# Mutating a nanobody against an Ignavibacteria antitoxin

A lone aspartate interrupts a run of hydrophobic residues on a helix of the target, the antitoxin subunit of a toxin-antitoxin system from unclassified Ignavibacteria. The binder was a 121-residue nanobody, whose variable loops are called CDR1, CDR2 and CDR3.

Target sequence: MSKEIIAEKIDLILESISIIHERMSKINSADQFVSSPFGIMLLDSIVIRLQIIGEQTKGIDKLDKLLLPKFPSVEWNKIMRLRDLISHHYEDIDYEDIDYEIVFQICKNELPRLTNELQKIKLELRDT

Starting nanobody: QVQLVESGGGLVQAGGSLRLSCAASGFTRPIIGMHWYRQAPGKEREWVAAIFVILGRTHYADSVKGRFTISRDNAKNTVYLQMNSLKPEDTAVYYCNVAVDQDTEFFPEYWGQGTQVTVSA

Predicted starting complex, target first:
Amino acid sequence: MSKEIIAEKIDLILESISIIHERMSKINSADQFVSSPFGIMLLDSIVIRLQIIGEQTKGIDKLDKLLLPKFPSVEWNKIMRLRDLISHHYEDIDYEDIDYEIVFQICKNELPRLTNELQKIKLELRDT
Amino acid sequence: QVQLVESGGGLVQAGGSLRLSCAASGFTRPIIGMHWYRQAPGKEREWVAAIFVILGRTHYADSVKGRFTISRDNAKNTVYLQMNSLKPEDTAVYYCNVAVDQDTEFFPEYWGQGTQVTVSA
Repeated sequence: MSKEIIAEKIDLILESISIIHERMSKINSADQFVSSPFGIMLLDSIVIRLQIIGEQTKGIDKLDKLLLPKFPSVEWNKIMRLRDLISHHYEDIDYEDIDYEIVFQICKNELPRLTNELQKIKLELRDT
Repeated sequence: QVQLVESGGGLVQAGGSLRLSCAASGFTRPIIGMHWYRQAPGKEREWVAAIFVILGRTHYADSVKGRFTISRDNAKNTVYLQMNSLKPEDTAVYYCNVAVDQDTEFFPEYWGQGTQVTVSA
């Protein structure tokens, strides 16, 4: 039961990363997020999916508190805080300096490692 | 059923102001962008302004910067275009456009029927 739900959450995260990768393929630099209406839509779509990733990761940790710490090459608290960042900024920030450069760096540098570790977790769930 | 209902168009003298509204309803996917476009007689439709729903950023075409302001009412899911210092060349049908996020590689867009703005000399 818990393993099946955790596997479904991992699949949602992996799907979200795949879509983020496709969005990122449309641009070459972080500044392109804010230089056109199309870039703004890419950024908005990526932010929604980063929120999904954070929420699903929290859900995994809630279901099995010992699982994610077994895979320490990902900073899991950072991933889970993506939701908190996005949720607080919707209501409290009329501030246009949300750091789209940090969004770009997360997508380029952190998500590939997250993908690799999630695939290892899926294999461990199958073997037990 | 998706609905986009525009209002606020009309006839105004040059230098005047109008405020356009677009109420969005019936969406089952997250709205990621709300836009205003316009089309003058004999011209192609052109983008005017955008508001980025998640991050709250706004962006404007150069021809309207400093004169037009896009804003959003989160509670009513309504976007506004405040148009100040209007010029005869702003005469056009103004269209609301809403883009939604989806699990595909492009963003579905929905269009209103448009509202006429006429600026007399």

All structures and mutational effects described here were computed rather than measured. Each mutant was made from the best design so far, the current lead, and compared with it.

## Leu55 to Ala and Gln102 to Thr

The first mutant shortened Leu55 in CDR2 and Gln102 in CDR3. Neither had assignable contacts, because the starting nanobody could not be placed reliably on the target.

The mutant behaved as a greatly improved binder in the prediction and became the current lead. Ala55 touched target Ile98 and made a backbone hydrogen bond to target Asp44, while the Thr102 backbone bonded to target Arg23 and Arg49. Smaller side chains may have let the main chain approach, though neither mutation can be credited alone.

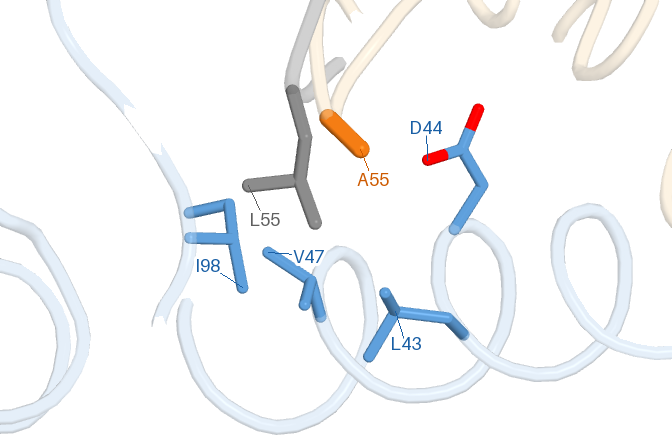
Leu55 to Ala, with the old side chain gray, the new one orange, and target Leu43, Asp44, Val47 and Ile98 blue. Each close-up shows one of several predicted models, with close polar atoms joined by dashes; some don't hold up in repeat predictions, and the text doesn't count them.

## Ile54 to Val and Glu105 to Leu

Ile54 in CDR2 rested against target Asp44, Val47 and Ile48. Glu105 in CDR3 touched the similarly charged target Glu22.

With Val and Leu in their places, predicted binding went down sharply, and no dependable pose remained. Removing a possible repulsion was not enough to help, and the contacts did not reveal which mutation was responsible.

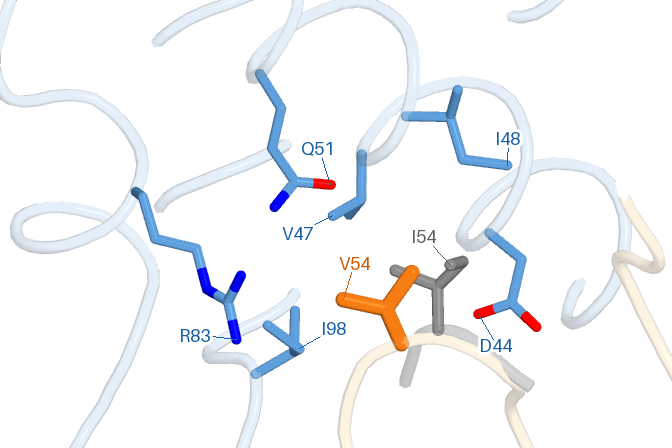
Ile54 to Val beside target Asp44, Val47, Ile48 and Ile98.

## Phe52 to Asn and Asp103 to Asn

Phe52 in CDR2 lay against target Ile40 and Asp44. Asp103 in CDR3 touched target Ile19 and formed a salt bridge with target Arg49, but also sat near the target's acidic Glu15.

The mutations greatly boosted predicted affinity and were both carried forward. Asn52 hydrogen-bonded to the target's Asp44 and Ile40 backbone. Asn103 stayed against Ile19 and held Arg49 through a hydrogen bond. Elsewhere, binder Pro30 reached target Ile48, and binder His35 and Ala50 reached Ile40. A neutral amide can both donate and accept hydrogen bonds, so it probably suited Asp44 better than a ring did, and engaged Arg49 without repelling Glu15.

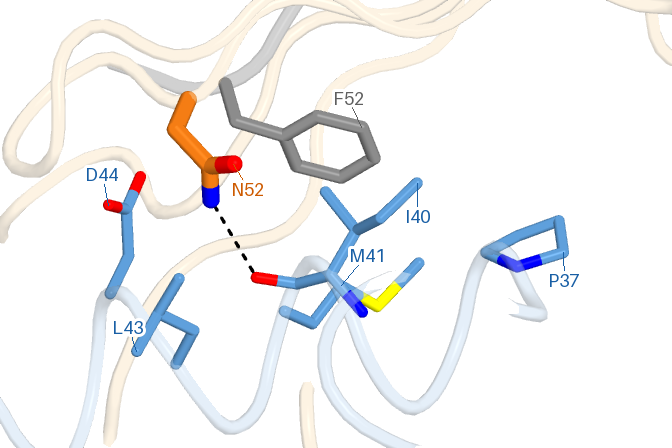
Phe52 to Asn near target Ile40, Met41 and Asp44.

## Ile32 to Tyr and Ala50 to Pro

Ile32 in CDR1 contacted target Met41, Asp44 and Ser45, and Ala50 in CDR2 met target Ile40.

This mutant was modelled as a severely compromised binder with no trustworthy placement. Tyrosine may have been too bulky against the helix, or proline may have disturbed the binder's backbone.

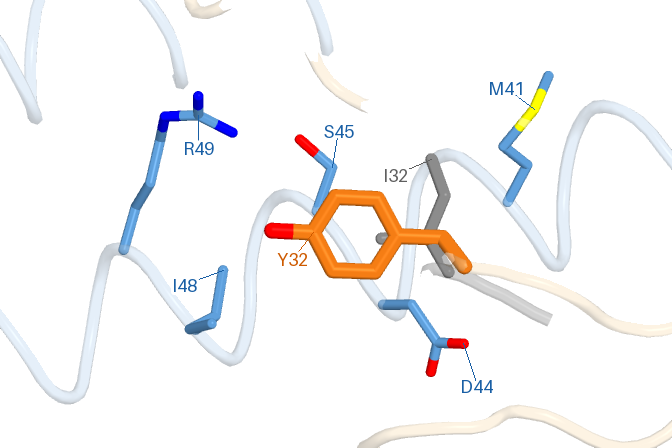
Ile32 to Tyr alongside target Met41, Asp44 and Ser45.

## Asn52 to Lys and Asp101 to Leu

Asn52 hydrogen-bonded to target Ile40 and Asp44. Asp101 in CDR3 formed salt bridges with the target's Arg23 and Arg49, bonded to its Ser45 and touched its Ile48.

When these became Lys and Leu, expected binding fell steeply and the pose became uncertain. Leucine cannot pair with arginine by charge, and lysine, although complementary to Asp44, may have been too long for the space.

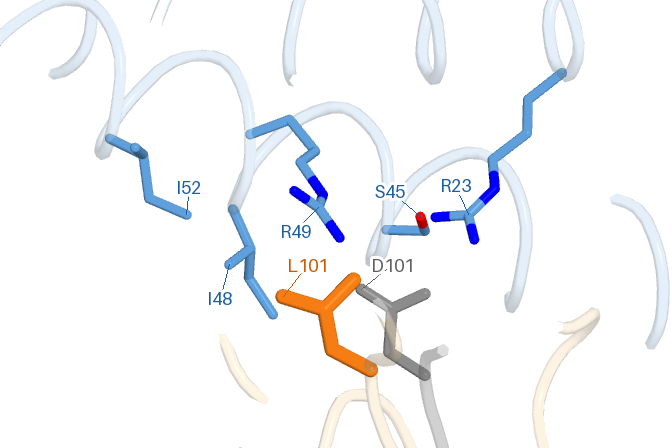
Asp101 to Leu with target Arg23, Ser45, Ile48 and Arg49.

## Thr102 to Ile and Phe107 to Val

In CDR3, Thr102 engaged target Arg23 and Arg49 through its backbone, while Phe107 spread across target Arg23, Phe38, Met41, Leu42 and Ser45.

The mutations badly compromised computed affinity, leaving no reliable complex. Valine was probably too small to cover the ring's largely hydrophobic patch, although Ile102 may also have contributed.

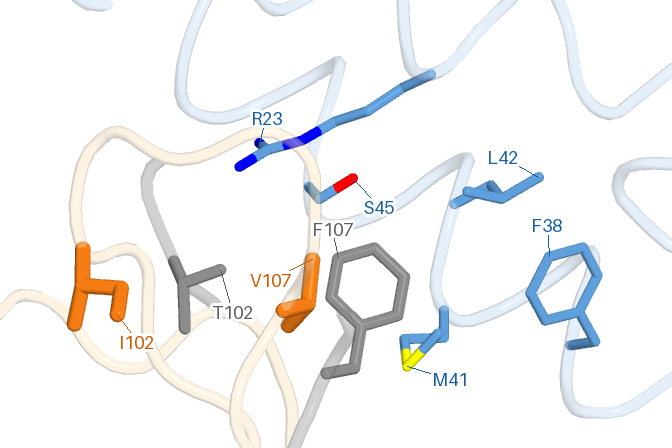
Phe107 to Val and Thr102 to Ile with target Arg23, Phe38, Met41 and Leu42.

## Ile32 to Asn and Glu105 to Asp

This mutant made Ile32 polar where it met target Met41, Asp44 and Ser45, and shortened Glu105 beside target Glu22.

It behaved as a weaker binder in the prediction. Both new residues kept the same neighbours, including the like-charge pairing with Glu22, but binder Phe107 lost touch with target Phe38. Asparagine may have been a poorer partner for methionine, since keeping a contact does not guarantee keeping its value.

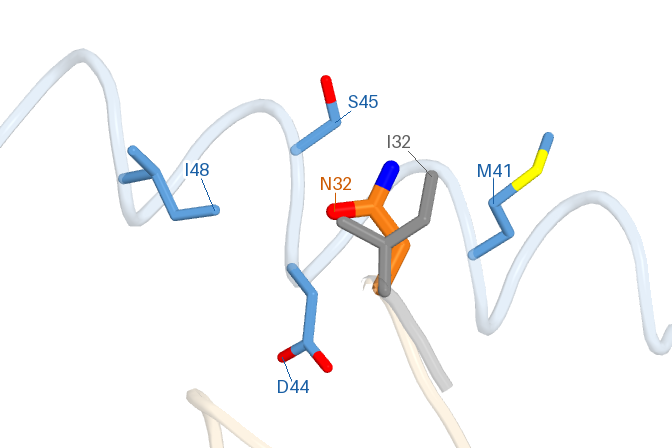
Ile32 to Asn near target Met41, Asp44, Ser45 and Ile48.

## Ala55 to His and Asp101 to His

Ala55 nestled against target Leu43 and Ile98, with backbone hydrogen bonds to target Asp44 and Ile98. Asp101 paired with target Arg23 and Arg49.

With histidine at both positions, modelled binding dropped sharply and no clear pose emerged. A ring could have crowded position 55, and position 101 lost the negative charge that matched the arginines.

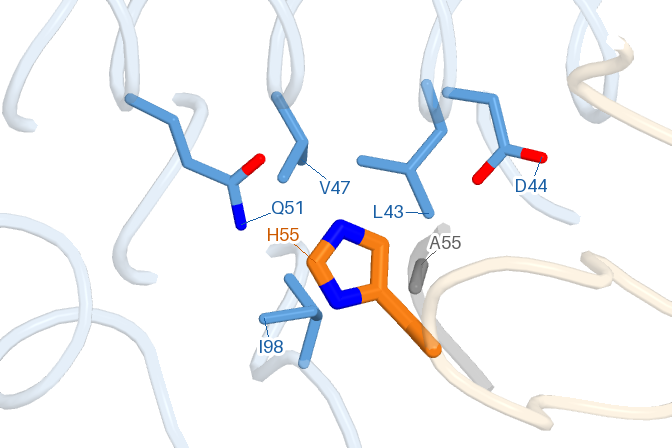
Ala55 to His, laid onto the earlier design's pose, with target Leu43, Asp44, Val47 and Ile98.

## Ile31 to Ala and Ile32 to Lys

In CDR1, Ile31 only grazed target Asp44, whereas Ile32 sat against target Met41, Asp44 and Ser45.

The pair heavily reduced predicted affinity, and the nanobody could not be positioned with confidence. Partly burying a lysine was a plausible cost. Tyr, Asn and Lys at position 32 had now all accompanied losses, though always alongside another mutation.

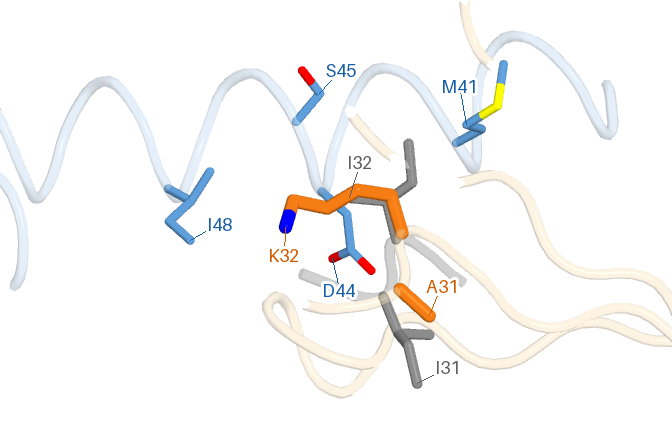
Ile32 to Lys and Ile31 to Ala beside target Met41, Asp44 and Ser45.

## Ile54 to Lys and His59 to Trp

Ile54 leaned on target Asp44, Val47 and Ile48, and its backbone bonded to Asp44. His59, also in CDR2, touched target Val34 and Ile40.

The mutant was computed to be a poorer binder. Trp59 kept the histidine's partners, but Lys54 retained only a contact with Asp44. Positions 54 and 55 lost their backbone bonds to that residue, binder Ala55 left target Leu43, and binder His35 left Ile40. A charge on the hydrophobic patch may have unseated the loop.

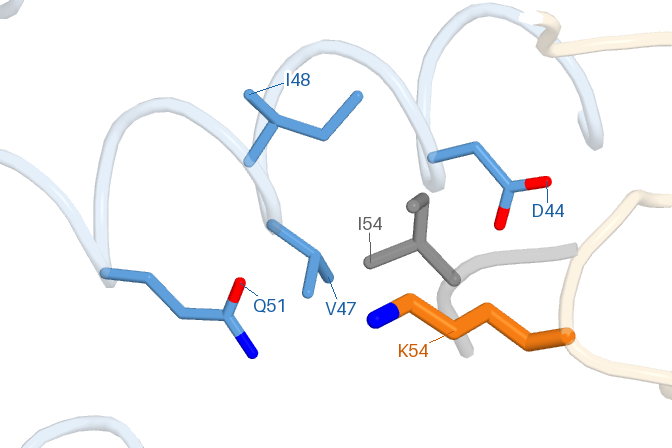
Ile54 to Lys with target Asp44, Val47, Ile48 and Gln51.

## Pro30 to Ala and Ile54 to Val

Pro30 in CDR1 rested on target Ile48, which Ile54 also touched along with target Asp44 and Val47.

With both trimmed, predicted binding stayed about level, and the current lead was retained. Val54 preserved the isoleucine's contacts, while Ala30 merely brushed Ile48. This cast suspicion on Glu105 to Leu in the earlier Val54 mutant, although that one came from a different lead.

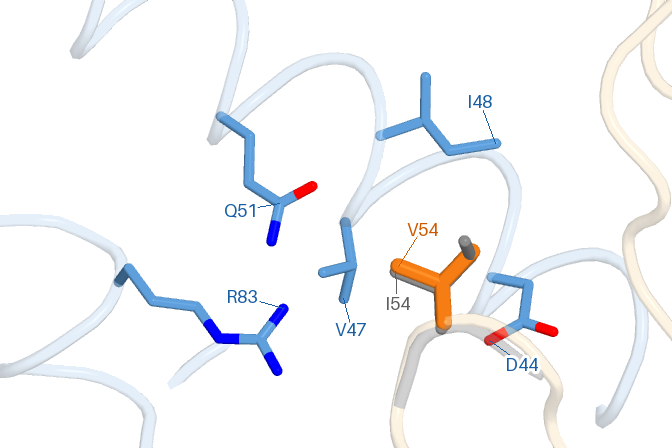
Ile54 to Val near target Asp44, Val47, Ile48 and Gln51.

## Gly33 to Ile and Asn103 to Glu

Gly33 in CDR1 lay just within reach of target Asp44. Asn103 touched target Ile19 and hydrogen-bonded to target Arg49.

These mutations strongly compromised expected affinity. Ile33 met target Ile40 and Met41, and binder Arg57 reached target Val34, but binder His35 and Ala50 parted from Ile40, and binder Ile32 from target Ser45. Glu103 kept Ile19 but lost Arg49. Added bulk may have wedged the surfaces apart, and an acid at 103 may again have repelled target Glu15.

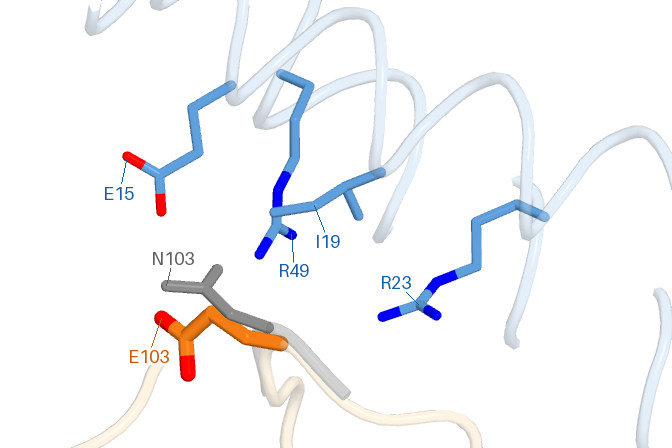
Asn103 to Glu among target Glu15, Ile19, Arg23 and Arg49.

## Gly33 to Arg and Glu109 to Val

Both original residues made only glancing contact, Gly33 with target Asp44 and Glu109 in CDR3 with target Met41.

The mutant behaved as a much weaker binder in the prediction, without a credible pose. As with isoleucine, position 33 may have lacked room for a large side chain, even one opposite in charge to Asp44.

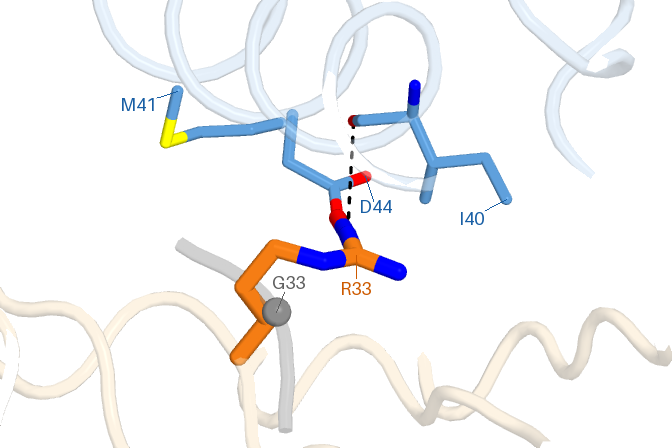
Gly33 to Arg beside target Ile40, Met41 and Asp44.

## Arg57 to His and Phe107 to Thr

Arg57 in CDR2 lay along the target's Asp97 and Tyr100, forming a salt bridge with Asp97 and a hydrogen bond to the Ile98 backbone. Phe107 covered the patch around target Phe38, Met41 and Leu42.

Once these became His and Thr, computed binding went far down. His57 kept its contacts apart from the salt bridge, Thr107 reached only Met41, and binder Ala50 left target Ile40. Together with the Val107 mutant, this suggested that the patch needed a large side chain.

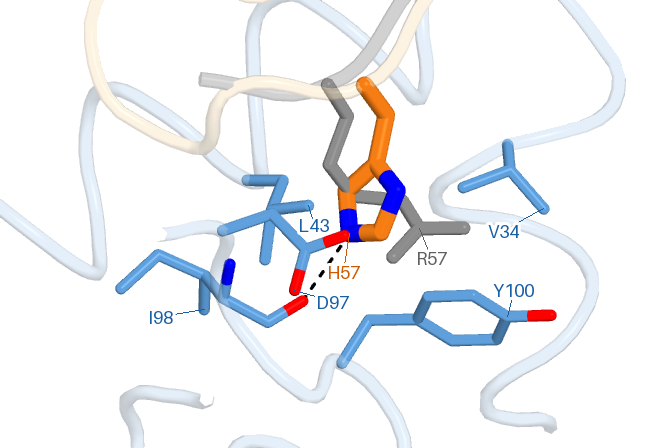
Arg57 to His with target Asp97, Ile98 and Tyr100.

## Pro30 to Tyr and Asn52 to Asp

Pro30 touched target Ile48, and Asn52 hydrogen-bonded to the target's Asp44 and Ile40 backbone.

The mutations lowered modelled affinity. Tyr30 still met Ile48, but Asp52 lost the hydrogen bonds, and binder His35 and Ala50 slipped off Ile40. Aspartate resembles asparagine in shape, so the likely problems were its missing donor group and its negative charge beside Asp44.

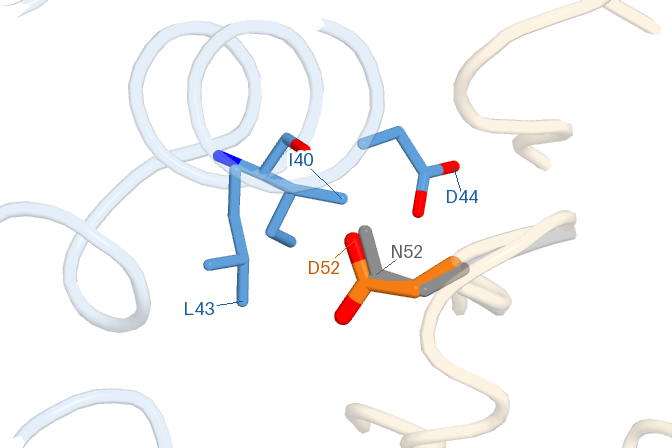
Asn52 to Asp near target Ile40, Leu43 and Asp44.

## Ala55 to Gly and Asp101 to Glu

Ala55 contacted target Leu43, Asp44 and Ile98. Asp101 bridged target Arg23 and Arg49 and touched target Ser45 and Ile48.

This mutant was predicted to be an improved binder and became the current lead. Glu101 kept the salt bridges and the Ser45 hydrogen bond, and lay against Arg49 instead of Ile48. Gly55 only skimmed target Tyr95, Asp97 and Ile98. Binder Ile54 traded its packing against Asp44 for Ile98, and binder Pro30 left Ile48. A longer acid or a more flexible CDR2 may have eased the fit, but the contacts did not clearly explain the gain.

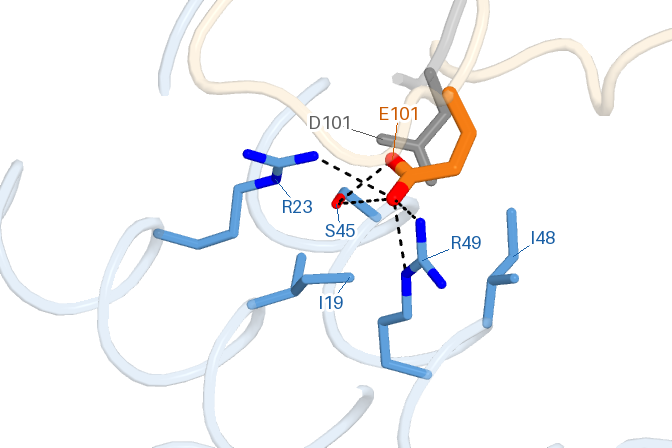
Asp101 to Glu with target Arg23, Ser45, Ile48 and Arg49.

## The design with Asn52, Gly55, Glu101, Thr102 and Asn103

That last lead was the best overall, with a confidently modelled interface and far better predicted binding than the starting nanobody.

Final nanobody: QVQLVESGGGLVQAGGSLRLSCAASGFTRPIIGMHWYRQAPGKEREWVAAINVIGGRTHYADSVKGRFTISRDNAKNTVYLQMNSLKPEDTAVYYCNVAVETNTEFFPEYWGQGTQVTVSA

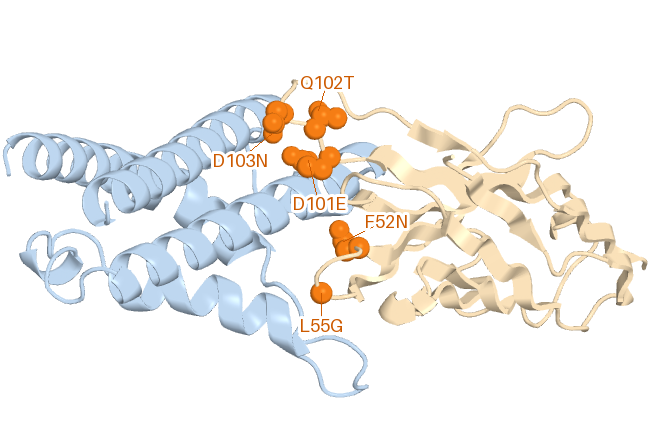
The whole final complex, with the target pale blue, the binder pale orange and side chains that differ from the start as orange spheres.

## What this target wants from a binder

The predictions favored surrounding target Asp44 with neutral hydrogen-bond donors, supplied by binder Asn52 and the backbone at positions 33, 53 and 54. Target Arg23 and Arg49 were best served by an acid at binder position 101, supported by the backbone of Thr102 and a neutral Asn103.

Around these polar anchors, the favored binder had a large aromatic residue at 107, Ile at 32, Ile or Val at 54, and very small residues at 33 and 55. The predictions argued against bulk at 33 or 55, charge at 32, 52 or 54, an acid at 103, losing the acid at 101 and shrinking Phe107. Because every mutant carried a pair of mutations, each of these single-position preferences remains an inference.